Designing a minibinder against a bacterial gamma carbonic anhydrase family protein

A site built from strands and loops, with greasy and charged side chains close together, poses a chemical problem: a binder has to cover the nonpolar surface while finding partners for the polar groups it takes away from water. Here the site belongs to a bacterial gamma carbonic anhydrase family protein, and the binder has 74 residues.

Target sequence: MSGFWIHESAVVIGDVSLADDVSVWPTAVIRGDVERIVIGARSNVQDGAVIHADPGKPTIVGEDCVIGHRAVVHGTILEDGVLVGMGAILLNNVRVGAGKHHRGQARW

Starting binder: SGAWEVYPLPGGAAVALKGPVAEDPEIRELMRRLQAASPEEQPAILEELRARAREHRDDPEPWALIIFMPAPNQ

The two are predicted to dock like this:
């Protein structure tokens, strides 16, 4: 049976939806306490990444996404197959298309 | 304290609860309904569950509700 995995040092709070083969790595923070957080199948939230949202602006991560080390994903919709590079900062109302790469810090 | 309470559902979905939501009588009743529900019935009950859990957003203790949805059978 498939499932998901959350490292013991990661913090998950609030309303969070996870699909098959999602992994949440050491020290990552997923806060669905203001708005819903959704993470699609086979996506990973790597070490130290932070996922949050604002009212009315849920964060939705599609399938097969990579949320790189220390990335910040906030109020953002990531379509399937997106790679968010280490240290990238994605803020409210950003939509990132499938297969695109964000290296370092993103701009809106 | 702080342990996850995990509830497998028919069809392979699951719900994990942590904090005050795990003790909420209305949430516990919704969990009983979910555990008896077919996969087709689960989405509506899950939305009720999400709505009730969000009433805890101002609780002094952290809470968590994880909804796990497996991939369709291959």
């Amino acid at each position: 049976m498939s499932g998901f995995w959350i490292h013991e040092s990661a913090v998950v709070i609030g309303d969070v939806s996870l699909a098959d083969d999602v992994s949440v790595w050491p020290t990552a923070v997923i806060r669905g306490d203001v708005e819903r957080i959704v993470i699609g199948a086979r996506s990973n939230v790597q070490d130290g990444a932070v996922i949050h949202a604002d009212p009315g602006k849920p964060t939705i991560v599609g399938e097969d996404c990579v949320i790189g080390h220390r990335a910040v994903v906030h109020g953002t919709i990531l379509e399937d197959g997106v790679l968010v590079g280490m240290g990238a900062i994605l803020l409210n109302n950003v939509r990132v298309g499938a297969g695109k790469h964000h290296r370092g810090q993103a701009r809106w | 304290s702080g342990a996850w309470e995990v509830y497998p559902l028919p069809g392979g979905a699951a719900v994990a609860l942590k904090g005050p939501v795990a003790e909420d009588p209305e949430i516990r009743e919704l969990m009983r309904r979910l555990q008896a529900a077919s996969p087709e019935e689960q989405p509506a009950i899950l939305e009720e569950l999400r709505a009730r859990a969000r009433e805890h957003r101002d609780d002094p203790e952290p809470w968590a509700l994880i909804i796990f949805m497996p991939a369709p059978n291959q």

Every structure and binding outcome described here is computed rather than measured. Each variant is made from the best design so far and compared with it.

Problem: Suppose A16Y/P70H were present. Would the starting design become a poorer binder?

Solution: No, it is predicted to become a better one. Ala16, on the binder's second strand, has no lasting target contact, whereas Tyr16 reaches the target's Phe4. In a binder loop, Pro70 only grazes the target's Asp20, while His70 rests against it and forms a hydrogen bond. The aromatic contact, the polar bond or both may account for the gain. Both edits are carried forward.

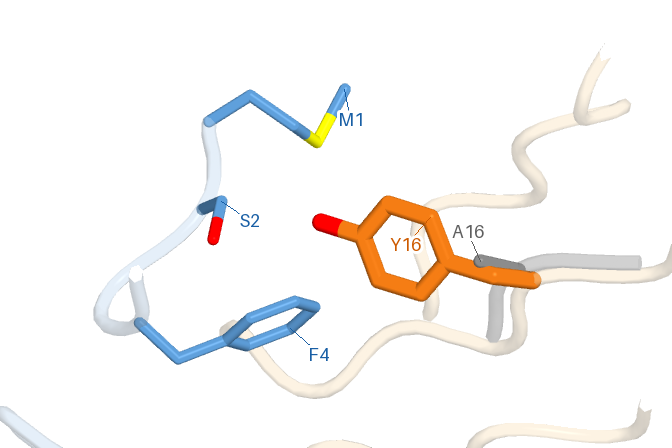
A16Y with target Met1, Ser2 and Phe4; in close-ups the old side chain is gray, the new one orange and the target's residues blue. The close-ups each come from a single predicted structure, whose polar contacts are dashed; some don't hold up in repeat predictions, and the text doesn't count them.

Problem: Assume R50N/W63Q were introduced. Is binding predicted to drop?

Solution: Yes, it is predicted to drop sharply. Arg50, on the binder's second helix, forms a salt bridge with target Asp15 and a hydrogen bond with Ser17. Trp63, on its third strand, lies against target Gly14 and Asp15. The variant cannot be placed reliably on the target, so blaming the lost charge or ring is an inference. Neither edit is kept.

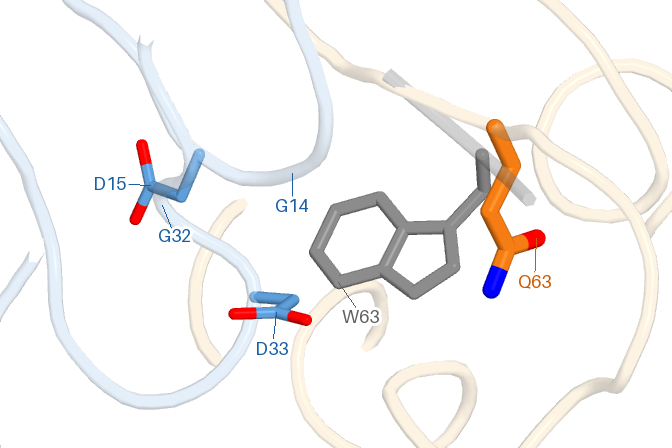
W63Q, laid onto the earlier design's pose, with target Gly14, Asp15, Gly32 and Asp33.

Problem: How does A71K affect the binder's recognition of the target?

Solution: Predicted recognition improves. Binder loop residue 71 hydrogen bonds through its backbone to target Asp20 both before and after, so its own contacts do not explain the gain. Nearby, binder Ile67 and Met69 now press against target Ser17, and Met69 against Leu18 too, suggesting a more snugly seated strand. Lys71 is kept.

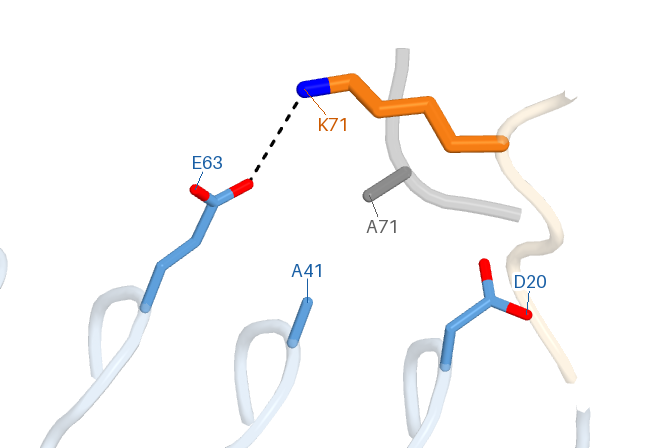
A71K with target Asp20, Ala41 and Glu63.

Problem: P10Q/A13G/Y16E/K71D: good idea or bad idea for binding?

Solution: Bad idea; predicted binding falls steeply. The contacts offer little explanation: binder positions 10 and 13 stay off the target, Glu16 still meets target Phe4, and Asp71 keeps the backbone bond to target Asp20. Plausibly, carboxylates make poor neighbours for a phenyl ring and another acid, or glycine loosens the binder's second strand. The edits are dropped.

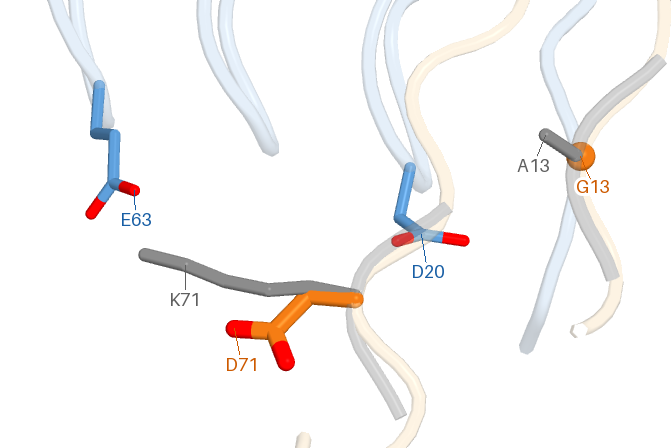
K71D and A13G with target Asp20 and Glu63.

Problem: Could W63F/A64V weaken the interaction?

Solution: Unlikely; it is predicted to strengthen it. Binder Phe63 keeps the backbone hydrogen bond and packing with target Gly14, though it gives up tryptophan's contact with Asp15. Val64 meets target Ile13 as alanine does, but offers more nonpolar surface and generally suits strands, which may help. Elsewhere, binder Pro62 and Leu65 gain contact with target Ile13 and Asp15 respectively, and binder Gln74 hydrogen bonds to target Arg42. Both edits are retained.

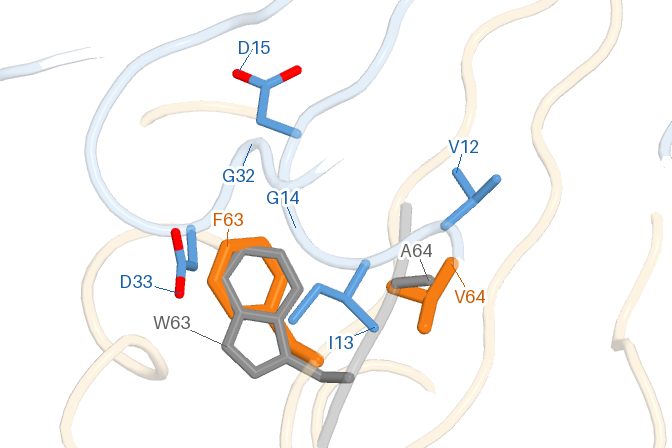
W63F and A64V with target Val12, Ile13, Gly14, Asp15, Gly32 and Asp33.

Problem: If R50L/K71L were made, would binding suffer?

Solution: Yes, predicted binding suffers badly, and no trustworthy bound arrangement emerges. Two positive charges leave the binder together. Leucine cannot reproduce Arg50's polar bonds to target Asp15 and Ser17, a likely cause, although the loss of Lys71 may contribute. The best design so far stands.

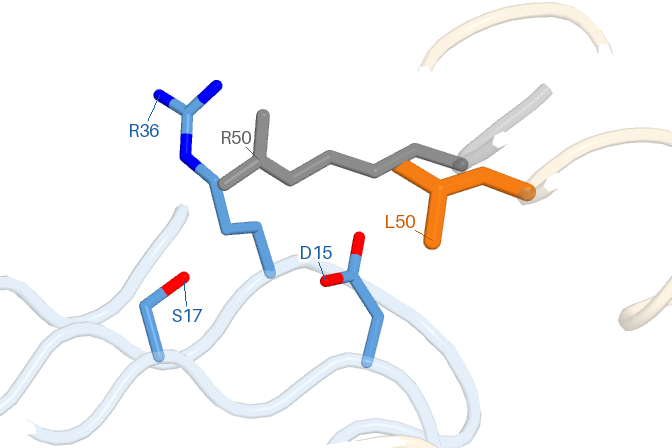
R50L with target Asp15, Ser17 and Arg36.

Problem: Suppose L65H/M69I were present. Would this be a poorer binder?

Solution: Yes, a much poorer one in the prediction. Both binder positions keep their backbone pairing with the target, and His65 even adds a hydrogen bond to target Asp15. However, Met69 spreads over target Ser17, Leu18, Ala19 and Val38, while the shorter, branched Ile69 covers only Ala19. The bond from binder Gln74 to target Arg42 also disappears. Lost packing, or the cost of a polar group at 65, may outweigh the new bond. Both edits are set aside.

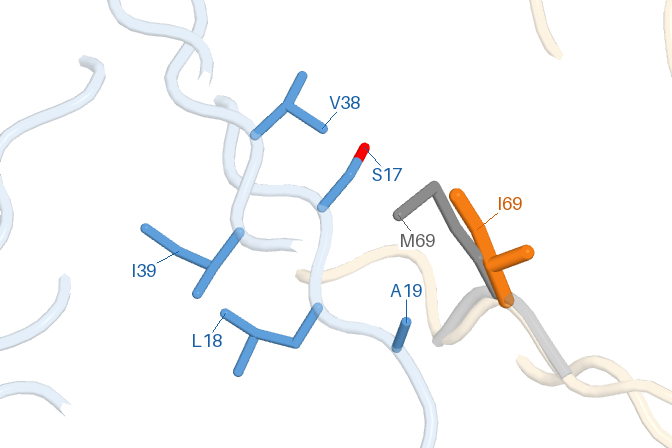
M69I with target Ser17, Leu18, Ala19, Val38 and Ile39.

Problem: Assume W4Y/V6T/R52E/F68H were introduced. Is binding predicted to drop?

Solution: No, it is predicted to rise. Binder Phe68 lies against target Ser2, Gly3, Phe4, Ala19 and Asp20. His68 covers less, but keeps Phe4 and hydrogen bonds to Asp20 and the backbone of Ser2, so a polar ring may suit this partly polar spot. Binder Tyr4 only brushes target Ile6, Thr6 and Glu52 make no stable contact, and Gln74 loses its bond to target Arg42. His68 is the most visible change, though its effect is not isolated. All four edits go forward.

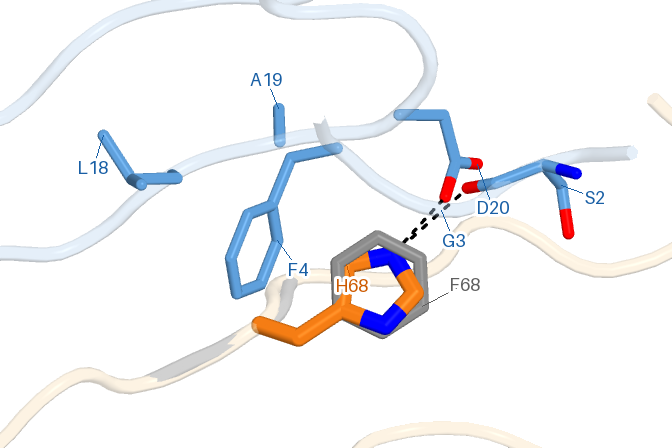
F68H with target Ser2, Gly3, Phe4, Leu18, Ala19 and Asp20.

Problem: What does E47I/P62I/V64I/K71Y do to recognition of the target?

Solution: Predicted recognition suffers greatly. In the best design so far, binder Glu47 forms a salt bridge with target Arg36, and binder Lys71 now forms one with target Glu63. Ile47 and Tyr71 lose both, and binder Arg50 loses its hydrogen bond to target Ser17. The isoleucines at 62 and 64 still touch target Ile13, so the lost polar links are the likelier cause. Nothing is kept.

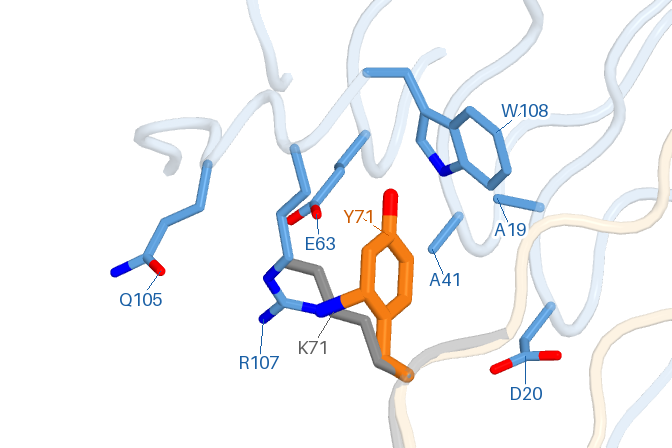
K71Y with nearby target residues, including Ala19, Asp20, Ala41 and Glu63.

Problem: E47G/F63H: good idea or bad idea for binding?

Solution: Bad idea; computed binding drops a long way. Binder Gly47 gives up the salt bridge to target Arg36 and may destabilise its helix, while binder Arg50 also stops leaning on Arg36. His63 holds on to target Gly14 but loses the contacts that Phe63 by now makes with Asp15 and Asp33. Either edit could be responsible, and both are discarded.

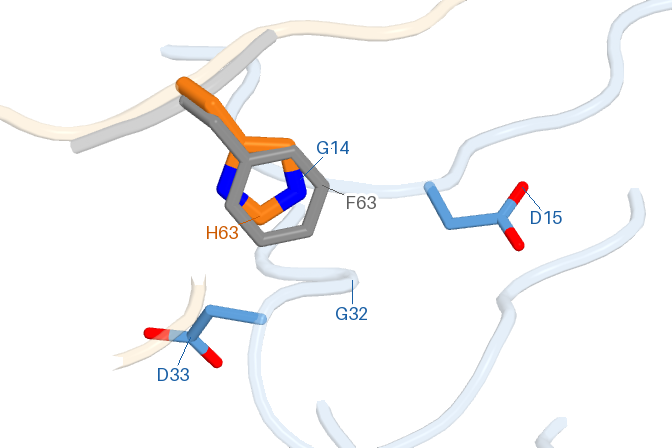
F63H with target Gly14, Asp15, Gly32 and Asp33.

Problem: Could R50K/R57K weaken the interaction?

Solution: Yes, it is predicted to weaken it. Binder Lys50 still touches target Asp15 but lacks the salt bridge and the hydrogen bond to Ser17, while position 57 skims target Asp33 either way. The salt bridges of binder Glu47 and Lys71 also vanish, as does Leu65's contact with target Asp15. Charge alone seems insufficient; arginine's longer reach and forked tip may let it serve two partners. Both arginines stay.

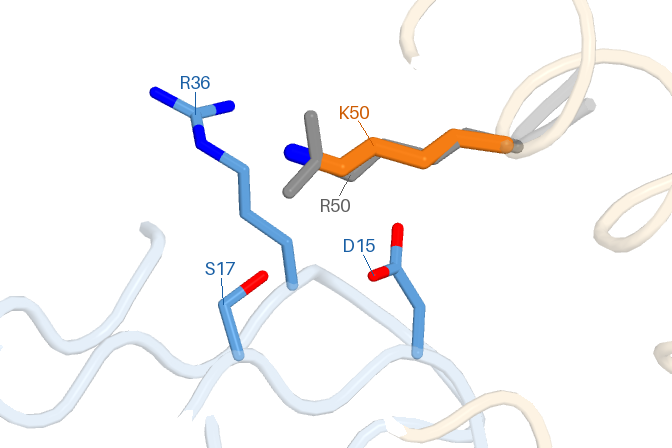
R50K with target Asp15, Ser17 and Arg36.

Problem: If P10N/Y16M/H70P/K71D were made, would binding suffer?

Solution: Yes, modelled binding suffers heavily. Binder Pro70 cannot make histidine's hydrogen bond to target Asp20. Asp71 gains a salt bridge with target Arg42, but replaces the one to Glu63 with a close pair of like charges. Met16 still meets target Phe4, Asn10 stays clear, and binder Met69 loses contact with target Ser17 and Ala19. The changes at 70 and 71 are plausible causes. The variant is not carried forward.

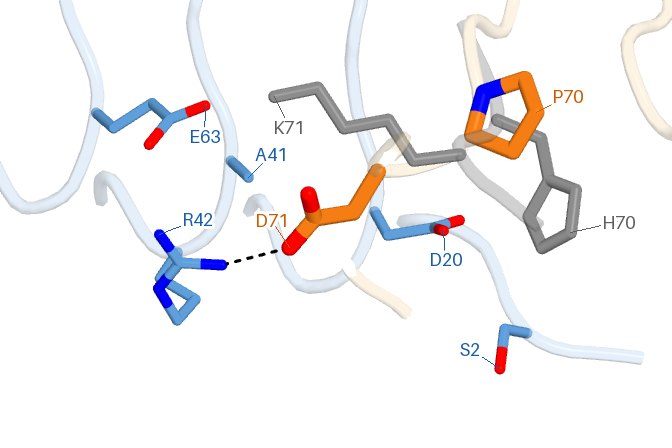
K71D and H70P with target Ser2, Asp20, Ala41, Arg42 and Glu63.

Problem: Suppose R50E were present. Would this be a poorer binder?

Solution: Yes, it is predicted to be far poorer, with no dependable docking position. This lone edit shows that binder position 50 matters in itself. Arg50 sits near the target's positive Arg36, so an acid might look attractive, but it removes the salt bridge to target Asp15 and presumably repels that residue. Arg50 remains.

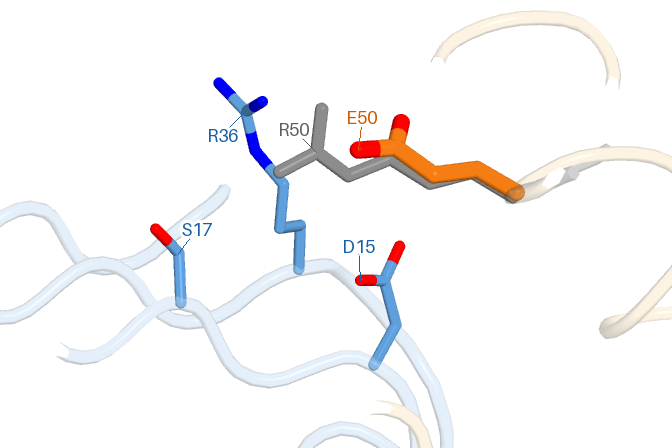
R50E with target Asp15, Ser17 and Arg36.

Problem: Assume Y4W/F63R/H68F/H70P were introduced. Is binding predicted to drop?

Solution: Yes, it is predicted to drop severely, and the complex is too uncertain for its contacts to be read. Three edits restore starting residues, removing both binder histidines that hydrogen bond to target Asp20. Arg63 replaces the ring over target Gly14 with a flexible, charged chain. The damage could arise at either end of the strand, and no edit is retained.

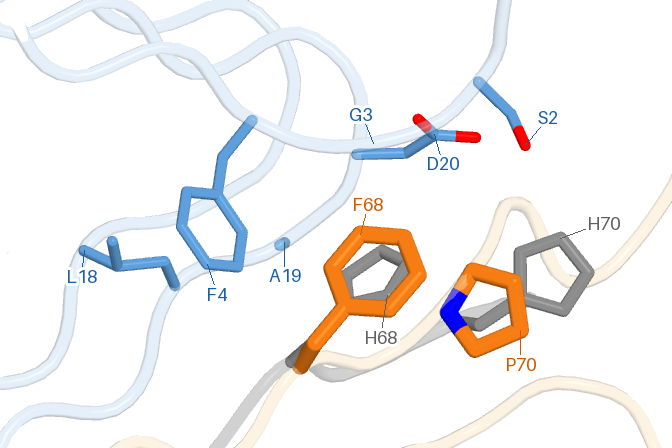
H68F and H70P with target Ser2, Gly3, Phe4, Leu18, Ala19 and Asp20.

Problem: Can you help me understand the effect of Y16W/I66T on recognition?

Solution: Predicted recognition becomes much worse. Binder Ile66 sits among target Phe4, Val12 and Leu18. The smaller Thr66 loses Val12 and brings a hydroxyl into this greasy patch, which is probably costly. Trp16 still contacts target Phe4, though its bulk could also matter. Binder Arg50 loses its packing with target Arg36, and binder Lys71 its salt bridge. The best design so far is unchanged.

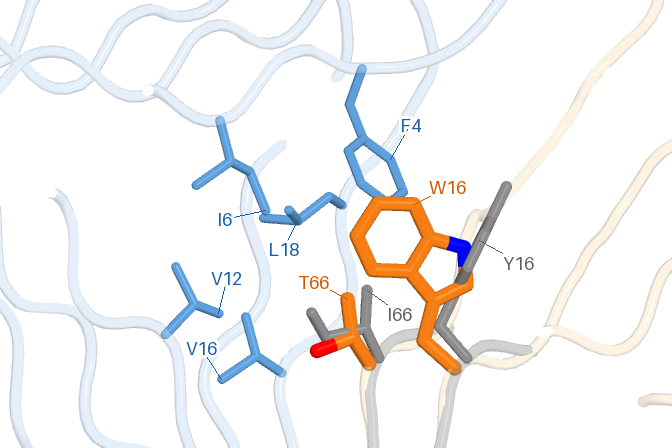
I66T and Y16W with target Phe4, Ile6, Val12, Val16 and Leu18.

Problem: Y16I/H68R: good idea or bad idea for binding?

Solution: Bad idea; expected affinity falls sharply. Both new binder residues touch target Phe4, but Arg68 makes neither of histidine's hydrogen bonds to Ser2 and Asp20. Binder Lys71 loses its backbone bond to target Asp20, and binder Arg50 its packing with target Arg36. Arginine may be too long for position 68 despite its charge, and losing the ring at 16 may add to the cost. Both edits are dropped.

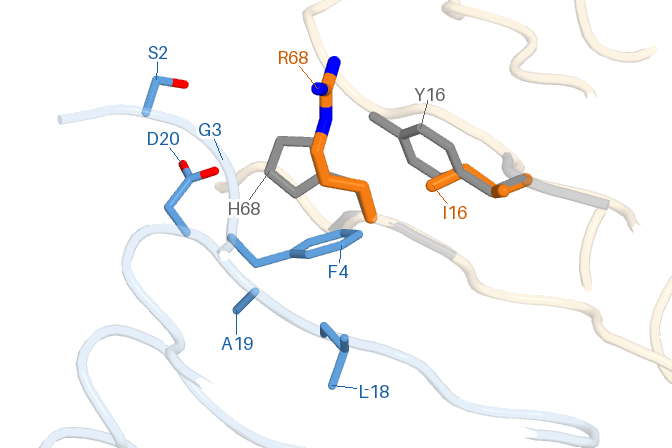
H68R and Y16I with target Ser2, Gly3, Phe4, Leu18, Ala19 and Asp20.

Problem: Could R50W/R57K weaken the interaction?

Solution: Yes, it is predicted to weaken it greatly. Binder Trp50 lies against target Asp15 and Arg36 and hydrogen bonds to Asp15, but the salt bridge and the Ser17 bond are gone, along with binder Leu65's contact with Asp15. Lys57 remains at the fringe, by target Asp33. A neutral hydrogen bond apparently cannot replace arginine's interactions. Neither edit is kept.

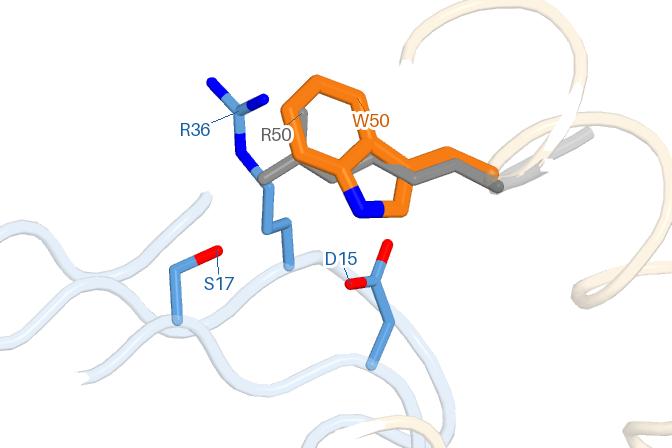
R50W with target Asp15, Ser17 and Arg36.

The best design overall carries W4Y/V6T/A16Y/R52E/W63F/A64V/F68H/P70H/A71K. It is predicted to bind far better than the start, and its interface is modelled with confidence.

Final binder: SGAYETYPLPGGAAVYLKGPVAEDPEIRELMRRLQAASPEEQPAILEELRAEAREHRDDPEPFVLIIHMHKPNQ

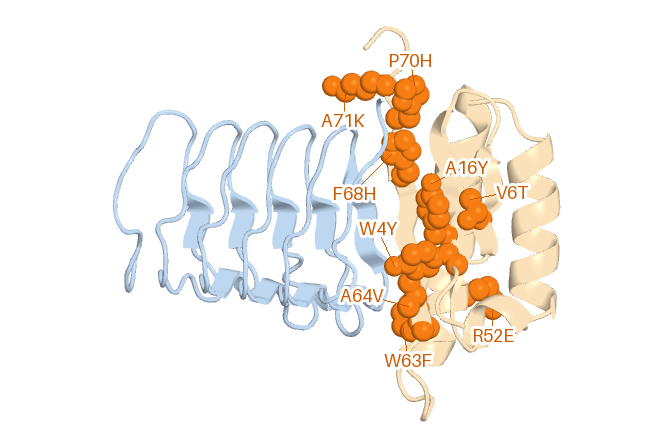
The final complex, with the target pale blue, the binder pale orange and side chains that differ from the start as orange spheres.

The predictions favor a binder whose third strand pairs its backbone, at positions 63, 65, 67 and 69, with target Gly14, Val16 and Leu18. Mostly nonpolar binder side chains support that pairing: Phe63 over target Gly14, Val64 against Ile13, Ile66 among Phe4, Val12 and Leu18, and the long Met69 reaching Val38. From the second strand, Tyr16 adds a ring against target Phe4.

Around this core, they favor closely matched polar partners: binder Arg50 for target Asp15 and Ser17, an acid at 47 for target Arg36, histidines at 68 and 70 for target Asp20, and lysine at 71 near target Glu63. Only positions 50 and 71 are tested by lone edits, so the other preferences are less certain. The predictions argue against replacing Arg50, even with lysine, removing the acid at 47, putting polar side chains at 63, 65 or 66, shortening 69, or giving up the positive charge at 71.